# Antibody Fv changes against a Bacillota DUF370 domain-containing protein

The antibody covered a helical surface of this DUF370 domain-containing protein, along with neighboring strands and a loop. The site mixed basic and acidic side chains with a hydrophobic patch. All structures and outcomes here came from computational prediction, and none was confirmed by experiment.

Target sequence: MFIHLSNNESVSEKNIVGIFNLETASMQSDTREFLKQKQKELRTVSLGDDIPEAFVLCDDEYAETVYFTCISAKALAKRGQKAL

Starting antibody: VH: DVQLQESGPSLVKPSQTLSLTCSVTGDSIRGKMWSWIRKFPGNRLEYMGYVFTRRLAYYNPSLKSRISITRDTSKNQYYLDLNSVTTEDTATYYCANIALDYWGQGTLVTVSA VL: DIVLTQSPATLSVTPGNSVSLSCRASQSVSNYLHWYQQKSHESPRLLIKYASTRASGIPSRFRGRGRGTRFRLSINSVETEDFGMYFCQQDKTDHDTFGGGTKLEIK

Predicted starting complex, target first:
């Protein structure tokens, strides 16, 4: 099952480690440091032209990837529940 | 390739706000983190902070009450504002990407009455 | 804050000789330690990332090693264009810090 993170991007639900509200999660220094390191590793994908609302941590057998999306964490969670 | 260029005044009076612009070409600033660094006389480098979104930035704790880093994606620019400057803020200011592998040329700002 | 201490402060060398620069961290930074060169009137140039990986376009005479709290930058057979300032930098935390620098100058 795939979940759309934007009009043009979807990920396999089984590869999703977590879905996070960007503003609230980034209040913790551990989260900011994690996101900063992913940026340096070029392991982030920014979706859409708007200000991101959420990030999705995906882990497949090859790498961790962070997707920044303009869709809220709550809306993404509902998509996973309904699509099953 | 990404290119960065600082601009702003070279002389600021004590107690005023130092305001600088970084213009980025060769890539969009959207979805990426962007830094400010300064180098004091005597070759000491200080990381000032970064901006990611309008609501997400990191500021060096020693500057936290005085610093603001903001961005304007429509102009592909990001900004440094440093309030209440003193002569101790005299430095060369650099903009750079988050990995610190692309730097602007730097701009010397002197704080003097 | 993680304090980075560089030594020596100044290193005088005849071109063709090899040198080694030290950077010590006040607490472990794992391999999140990077080296920069800065010549007069220029911006810093990344030499080594993650303790030992040369940045793109950096000559093989530059080599980094170390982990944790002790790091070294080696320059084999120093060339005249190598003179200038060298800084270590750590980014293990949000609060990046830099060493005080080593000036490499002609003897």
């Amino acid at each position: 099952m795939f979940i759309h993170l934007s009009n043009n991007e979807s990920v396999s639900e089984k590869n999703i480690v977590g879905i996070f509200n960007l503003e609230t999660a980034s209040m913790q220094s551990d989260t900011r440091e994690f996101l900063k390191q992913k940026q340096k590793e070029l392991r982030t994908v920014s979706l859409g032209d708007d200000i991101p609302e959420a990030f999705v941590l995906c882990d497949d057998e090859y790498a961790e990837t962070v997707y920044f999306t303009c869709i809220s964490a709550k809306a993404l969670a509902k998509r996973g529940q309904k699509a099953l | 390739d990404v290119q960065l260029q600082e601009s702003g005044p070279s002389l600021v009076k004590p107690s005023q706000t130092l305001s600088l612009t970084c213009s980025v070409t060769g890539d969009s600033i959207r979805g990426k983190m962007w830094s400010w660094i300064r180098k004091f006389p005597g070759n000491r480098l200080e990381y000032m902070g970064y901006v990611f979104t309008r609501r997400l930035a990191y500021y060096n704790p020693s500057l936290k009450s005085r610093i603001s880093i903001t961005r304007d994606t429509s102009k592909n620019q990001y900004y440094l504002d440093l309030n209440s400057v003193t002569t101790e803020d005299t430095a060369t200011y650099y903009c750079a990407n988050i990995a610190l592998d692309y730097w602007g040329q730097g701009t010397l700002v002197t704080v003097s009455a | 804050d993680i304090v980075l201490t560089q030594s020596p402060a100044t290193l005088s060398v005849t071109p063709g000789n090899s040198v080694s620069l030290s950077c010590r961290a006040s607490q472990s930074v794992s391999n999140y330690l990077h080296w920069y060169q800065q010549k007069s009137h220029e911006s810093p140039r990344l030499l080594i990332k993650y303790a030992s990986t040369r940045a793109s376009g950096i000559p093989s005479r530059f080599r980094g090693r170390g982990r944790g709290t002790r790091f070294r930058l080696s320059i084999n057979s120093v060339e005249t264009e190598d003179f200038g300032m060298y800084f270590c930098q750590q980014d293990k935390t949000d609060h990046d810090t830099f060493g005080g620098g080593t000036k490499l100058e002609i003897k």

Numbering is sequential along each chain, rather than following an antibody scheme. In the starting model, light-chain CDR-L3 formed salt bridges with target R32, K36 and K40. Heavy-chain CDR-H1 lay along target Q39, S46 and D49, CDR-H2 covered target L22, I51, P52 and F68, and CDR-H3 rested on target K36 and K40. Each candidate was compared with the parent sequence, meaning the best design up to that point.

## Heavy-chain Y50F/F52L/L56M and light-chain D94T

Together, these changes sharply reduced predicted binding. No reliable complex emerged, so the new contacts were unknown. In the parent sequence, heavy-chain Y50 grazed target R32 and K36, heavy-chain F52 and L56 lay against target F68 and L22 respectively, and light-chain D94 paired with target R32. Threonine could not supply that charge, but blame could not be assigned to any one change.

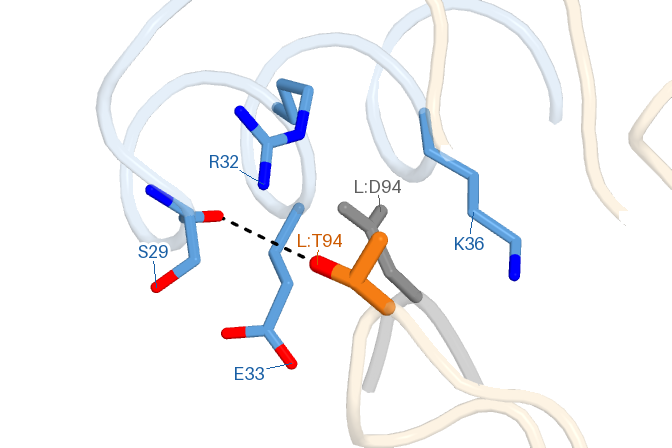
Light-chain D94T is shown with the old side chain in gray, the new one in orange, and target S29, R32, E33 and K36 in blue. In every panel, a dashed line is a polar contact in that particular model; some don't hold up in repeat predictions, and the text doesn't count them.

## Light-chain D96E

Predicted binding improved with light-chain D96E, which was carried forward. The CDR-L3 aspartate had formed a salt bridge with target K36, whereas glutamate reached both K36 and K40. Its extra methylene probably let one carboxylate serve both lysines. Nearby, light-chain D94 exchanged a backbone hydrogen bond to target K36 for a salt bridge.

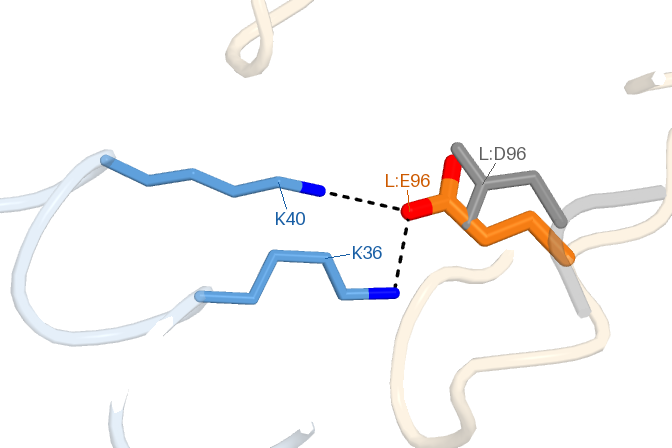
Light-chain D96E is drawn with target K36 and K40.

## Heavy-chain Y58H

Heavy-chain Y58H caused a large reduction in predicted binding and was dropped. The CDR-H2 tyrosine had made no consistent target contact, while histidine lay against target R32 and hydrogen-bonded to it. Light-chain T93 lost its backbone hydrogen bond to target K36, but the contacts did not clearly account for so large a penalty.

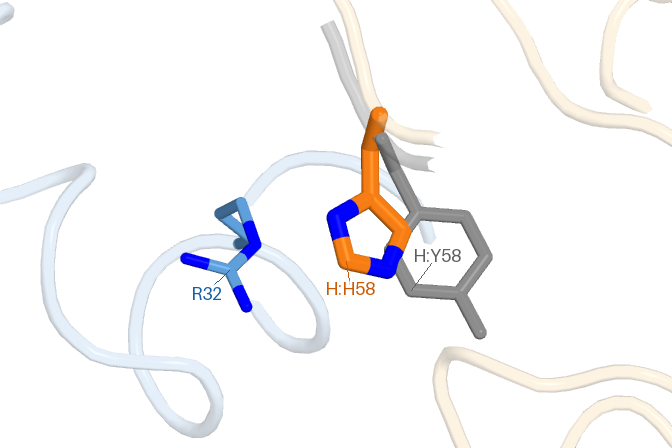
Heavy-chain Y58H appears beside target R32.

## Heavy-chain F52W

With heavy-chain F52W, predicted binding was greatly reduced. The CDR-H2 phenylalanine had nestled against target P52 and F68, and the tryptophan candidate could not be placed with confidence. The larger indole may not have fitted this hydrophobic patch. The parent sequence stood.

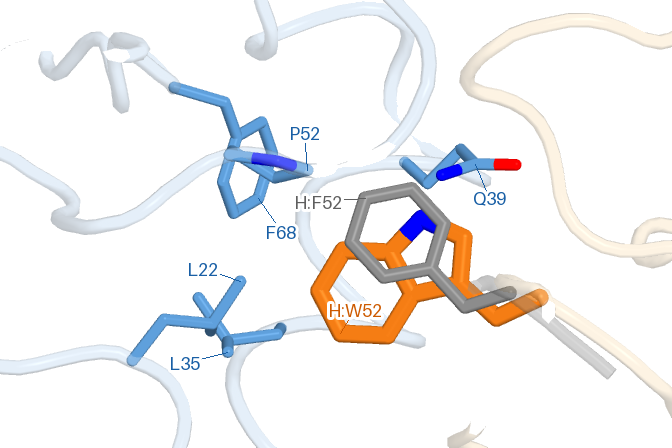
Heavy-chain F52W is shown among target L22, L35, Q39, P52 and F68.

## Light-chain T93R

Light-chain T93R left predicted binding essentially unchanged and was not kept. The threonine's backbone hydrogen bond to target K36 gave way to contact between arginine and target E33, with no salt bridge despite their opposite charges. That hydrogen bond therefore seemed replaceable.

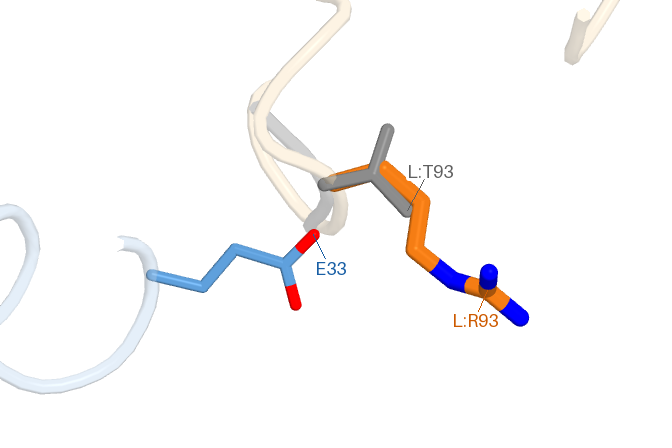
Light-chain T93R is drawn next to target E33.

## Heavy-chain R30H/R54L/Y58N/I98P

This combination reduced predicted binding substantially and was discarded. Heavy-chain H30 hydrogen-bonded to the backbone of target G48 instead of D49, and heavy-chain L54 kept the arginine's contact with target I51. Heavy-chain N58 gained a hydrogen bond to target R32, while heavy-chain P98 lay on target Q39 instead of K36 and K40. Lost packing on those lysines was one plausible cost, although the effects could not be separated.

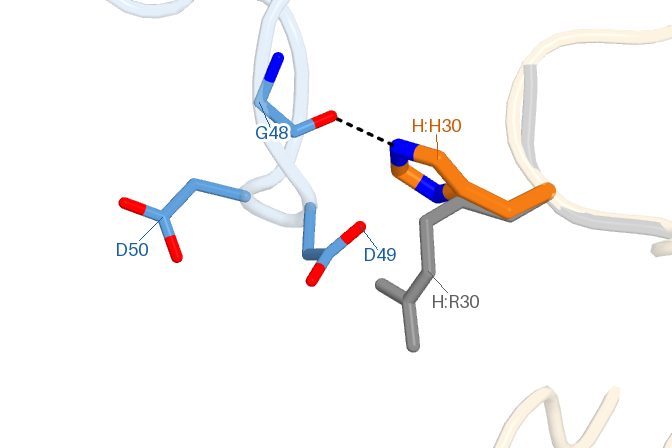
Heavy-chain R30H is shown by target G48, D49 and D50.

## Heavy-chain Y58W

Heavy-chain Y58W improved predicted binding and joined light-chain D96E in the parent sequence. Tyrosine had made no lasting contact, and tryptophan only brushed target R32, so direct contacts explained little. Given the histidine result, a large aromatic ring may have mattered more than a hydrogen bond, perhaps by supporting the surrounding antibody loops.

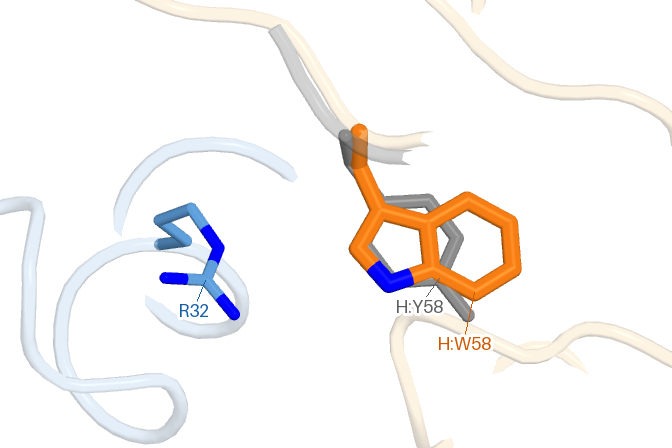
Heavy-chain Y58W is pictured with target R32.

## Heavy-chain K32H and light-chain Y32K/Y50F/D91Y

Predicted binding was much reduced in this candidate, and the parent sequence was retained. Heavy-chain H32, like the lysine before it, only skimmed target Q39. Light-chain K32 traded packing on target Q37 for a salt bridge with E41, which light-chain F50 also lay against. Light-chain Y91 contacted target Q37 and K40 but lacked the aspartate's salt bridge to K40. That loss was a possible cause, though it was not isolated here.

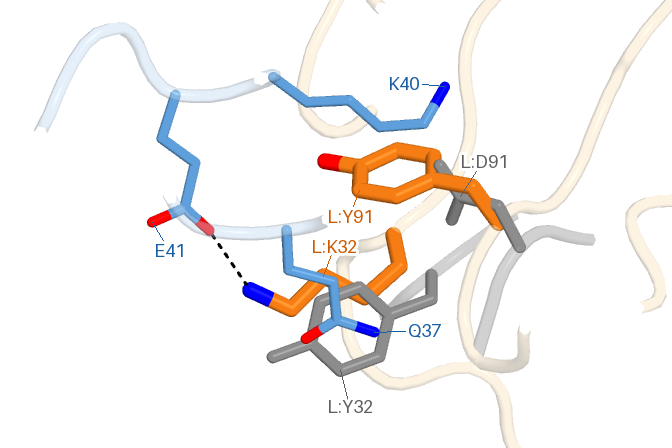
Light-chain D91Y and Y32K are drawn with target Q37, K40 and E41.

## Light-chain D91L

On its own, light-chain D91L reduced predicted binding steeply and was not adopted. Leucine preserved the backbone hydrogen bond to target Q37 and the packing on K40, but could not form the salt bridge. Light-chain T93 also lost its apparently replaceable hydrogen bond to target K36. Taken with the tyrosine candidate, this suggested that the position needed negative charge.

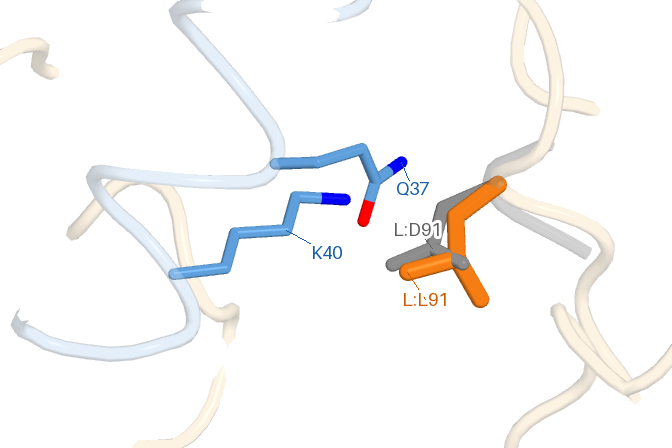
Light-chain D91L appears with target Q37 and K40.

## Heavy-chain K32Q/M33A/I98L and light-chain K92Y

A large reduction in predicted binding followed these changes, and none was kept. The model found no dependable binding arrangement. Heavy-chain K32 and light-chain K92 had been marginal contacts, but heavy-chain M33 had lain across target L35, K36 and Q39, and heavy-chain I98 across K36, Q39 and K40. Shortening methionine to alanine could have left a central gap, though the other changes may also have contributed.

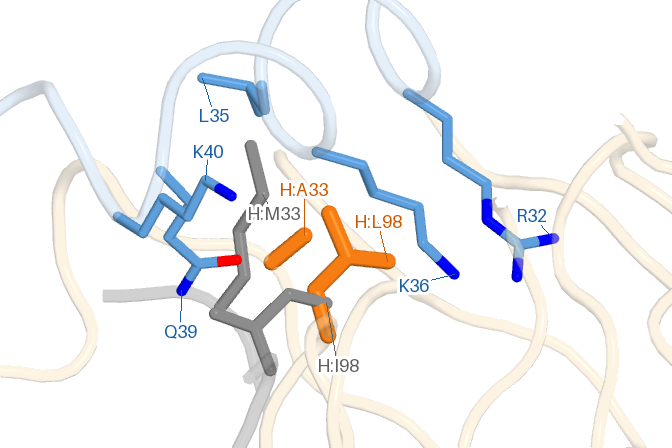
Heavy-chain I98L and M33A are shown with target R32, L35, K36, Q39 and K40.

## Heavy-chain R30P

Heavy-chain R30P strongly reduced predicted binding and was set aside. Both arginine and proline rested on target D49, and CDR-H2 even gained packing, so the contacts did not explain the result. Proline's rigid backbone may have disturbed CDR-H1, where neighboring heavy-chain G31 hydrogen-bonded to the target.

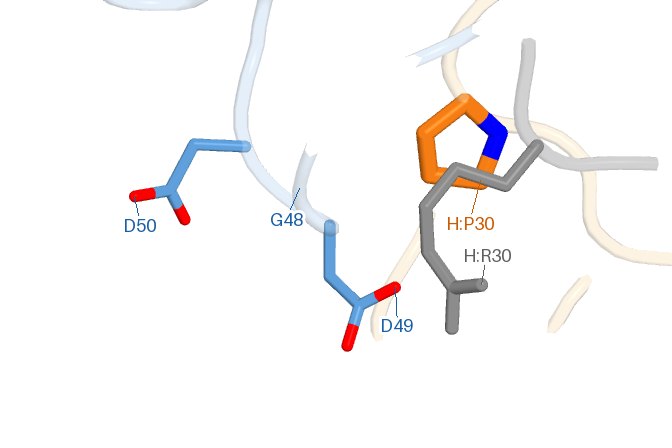
Heavy-chain R30P is drawn beside target G48, D49 and D50.

## Heavy-chain T53D/R55K/A57L and light-chain S30N

These changes improved predicted binding, and all were carried forward. Heavy-chain R55 had paired with target E23. Lysine instead paired with target E53, lay against L22, E23 and I51, and made hydrogen bonds involving backbone atoms with S26 and P52.

Heavy-chain D53 kept contact with target I51 but lost P52, heavy-chain L57 newly grazed target R32, and light-chain position 30 still made no stable contact. Heavy-chain L56 gained packing on target R32 and L35. CDR-H2 seemed better seated overall, but no single change could be credited.

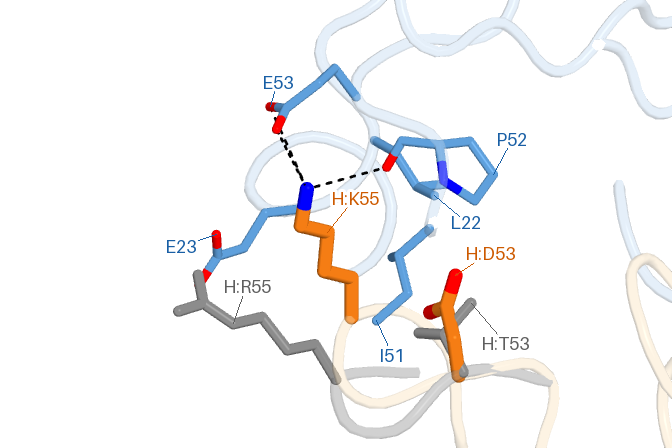
Heavy-chain R55K and T53D are shown with target L22, E23, I51, P52 and E53.

## Heavy-chain G31Q/L57Q/W58E and light-chain D94R

Predicted binding was heavily reduced by this set, which was dropped. Heavy-chain Q31 added hydrogen bonds to the backbone of target L47 and D50, while heavy-chain Q57 lost a faint contact with target R32. Heavy-chain E58 paired with target R32 but sat near the like-charged E33. Light-chain R94 forfeited the salt bridges to target R32 and K36. Reversing that charge, or losing the tryptophan, may have outweighed the added bonds.

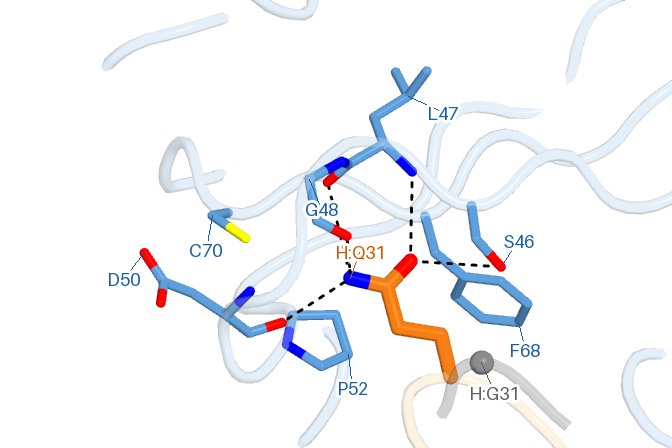
Heavy-chain G31Q is pictured with target S46, L47, G48, D50, P52 and F68.

## Heavy-chain R30N

Predicted binding was about the same with heavy-chain R30N, so arginine stayed. Asparagine still lay against target D49 and moved the hydrogen bond from the backbone of D49 to that of G48. Positive charge appeared unnecessary here, consistent with proline's penalty arising from its backbone constraint.

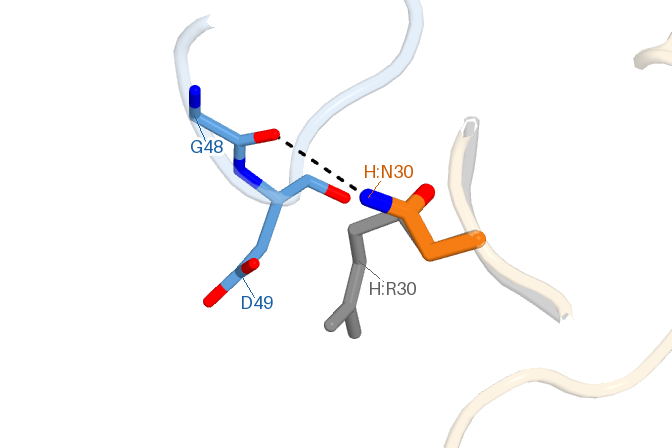
Heavy-chain R30N appears next to target G48 and D49.

## Heavy-chain I98P

Tested alone, heavy-chain I98P reduced predicted binding and was not retained. As in the earlier combination, this CDR-H3 residue left target K36 and K40 for Q39. Heavy-chain K55 and L56 also lost contact with target L22. Isoleucine probably fitted better against the aliphatic stems of the target lysines.

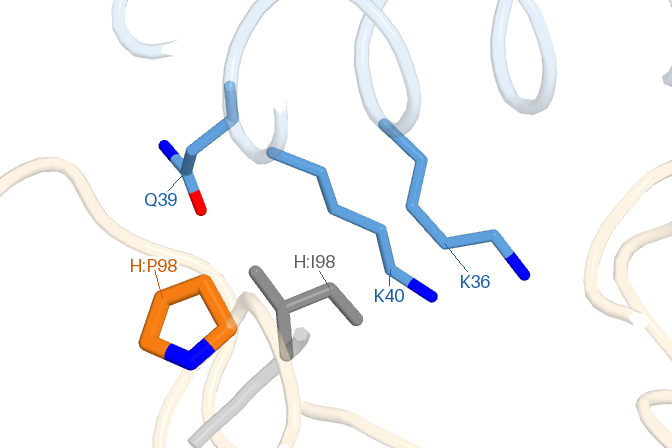
Heavy-chain I98P is drawn with target K36, Q39 and K40.

## Light-chain Y50M

Light-chain Y50M made no appreciable difference to predicted binding, and the parent sequence stood. The CDR-L2 tyrosine had only skimmed target Q37, K40 and E41, and methionine made no persistent contact. This edge of the interface seemed to contribute little.

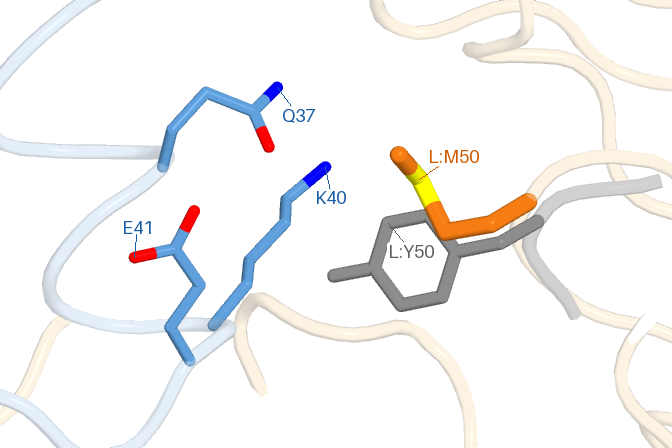
Light-chain Y50M is shown near target Q37, K40 and E41.

## Light-chain D94W

Light-chain D94W severely reduced predicted binding and was discarded. No credible complex was modelled. Aspartate had bridged target R32 and K36 despite the nearby negative charge of E33, and tryptophan replaced that carboxylate with bulk. Along with the threonine and arginine combinations, this pointed to a need for a small acidic residue.

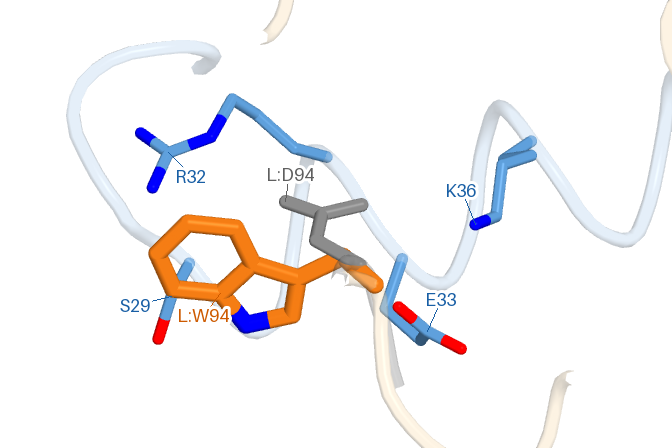
Light-chain D94W is pictured with target S29, R32, E33 and K36.

## Heavy-chain K55R

Restoring arginine through heavy-chain K55R left predicted binding effectively unchanged, so lysine remained. Arginine lost contact with target I51 but paired with both E23 and E53 and kept the hydrogen bonds to S26 and P52. Either basic residue seemed suitable, making lysine unlikely to be the sole source of the earlier group's gain.

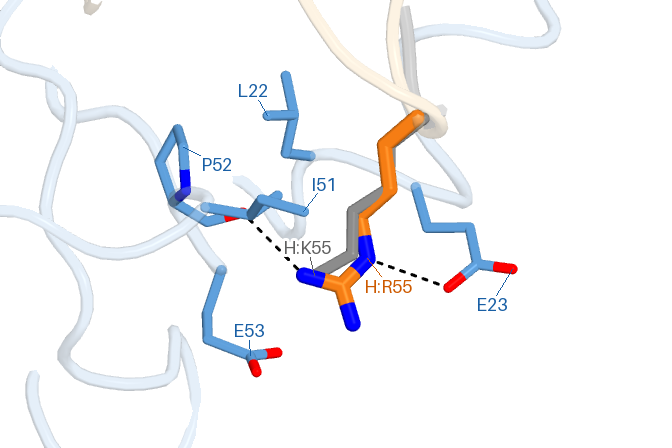
Heavy-chain K55R is drawn among target L22, E23, I51, P52 and E53.

## The overall best design

The best design carried heavy-chain T53D/R55K/A57L/Y58W and light-chain S30N/D96E. Its predicted binding was greatly improved over the starting antibody, and its interface was modelled with confidence.

Final antibody: VH: DVQLQESGPSLVKPSQTLSLTCSVTGDSIRGKMWSWIRKFPGNRLEYMGYVFDRKLLWYNPSLKSRISITRDTSKNQYYLDLNSVTTEDTATYYCANIALDYWGQGTLVTVSA VL: DIVLTQSPATLSVTPGNSVSLSCRASQSVNNYLHWYQQKSHESPRLLIKYASTRASGIPSRFRGRGRGTRFRLSINSVETEDFGMYFCQQDKTDHETFGGGTKLEIK

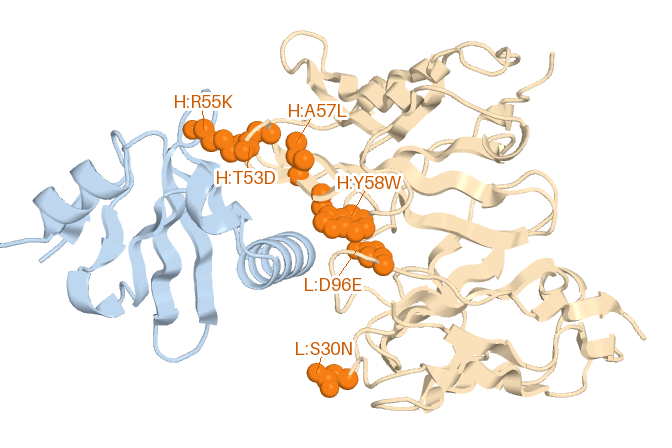
The whole final complex shows the target in pale blue, the antibody in pale orange, and side chains that differ from the start as orange spheres.

## What the target wants from a binder

The predictions favored an acidic CDR-L3 facing target R32, K36 and K40: aspartate at light-chain 91 and 94, and the longer glutamate at 96. Beside these charges, they favored heavy-chain I98 against the lysine stems and phenylalanine at heavy-chain 52 against target P52 and F68. Heavy-chain M33 and L56 supplied further hydrophobic packing, though neither was changed alone. Tryptophan did best at heavy-chain 58 despite little direct contact, and either lysine or arginine suited heavy-chain 55, opposite target E23 and E53.

There was room for asparagine at heavy-chain 30, methionine at light-chain 50 and arginine at light-chain 93. The predictions argued against removing the charges at light-chain 91 and 94, enlarging heavy-chain F52 to tryptophan, placing histidine at heavy-chain 58, or introducing proline at heavy-chain 30 or 98. New hydrogen bonds or salt bridges did not by themselves signal better predicted binding.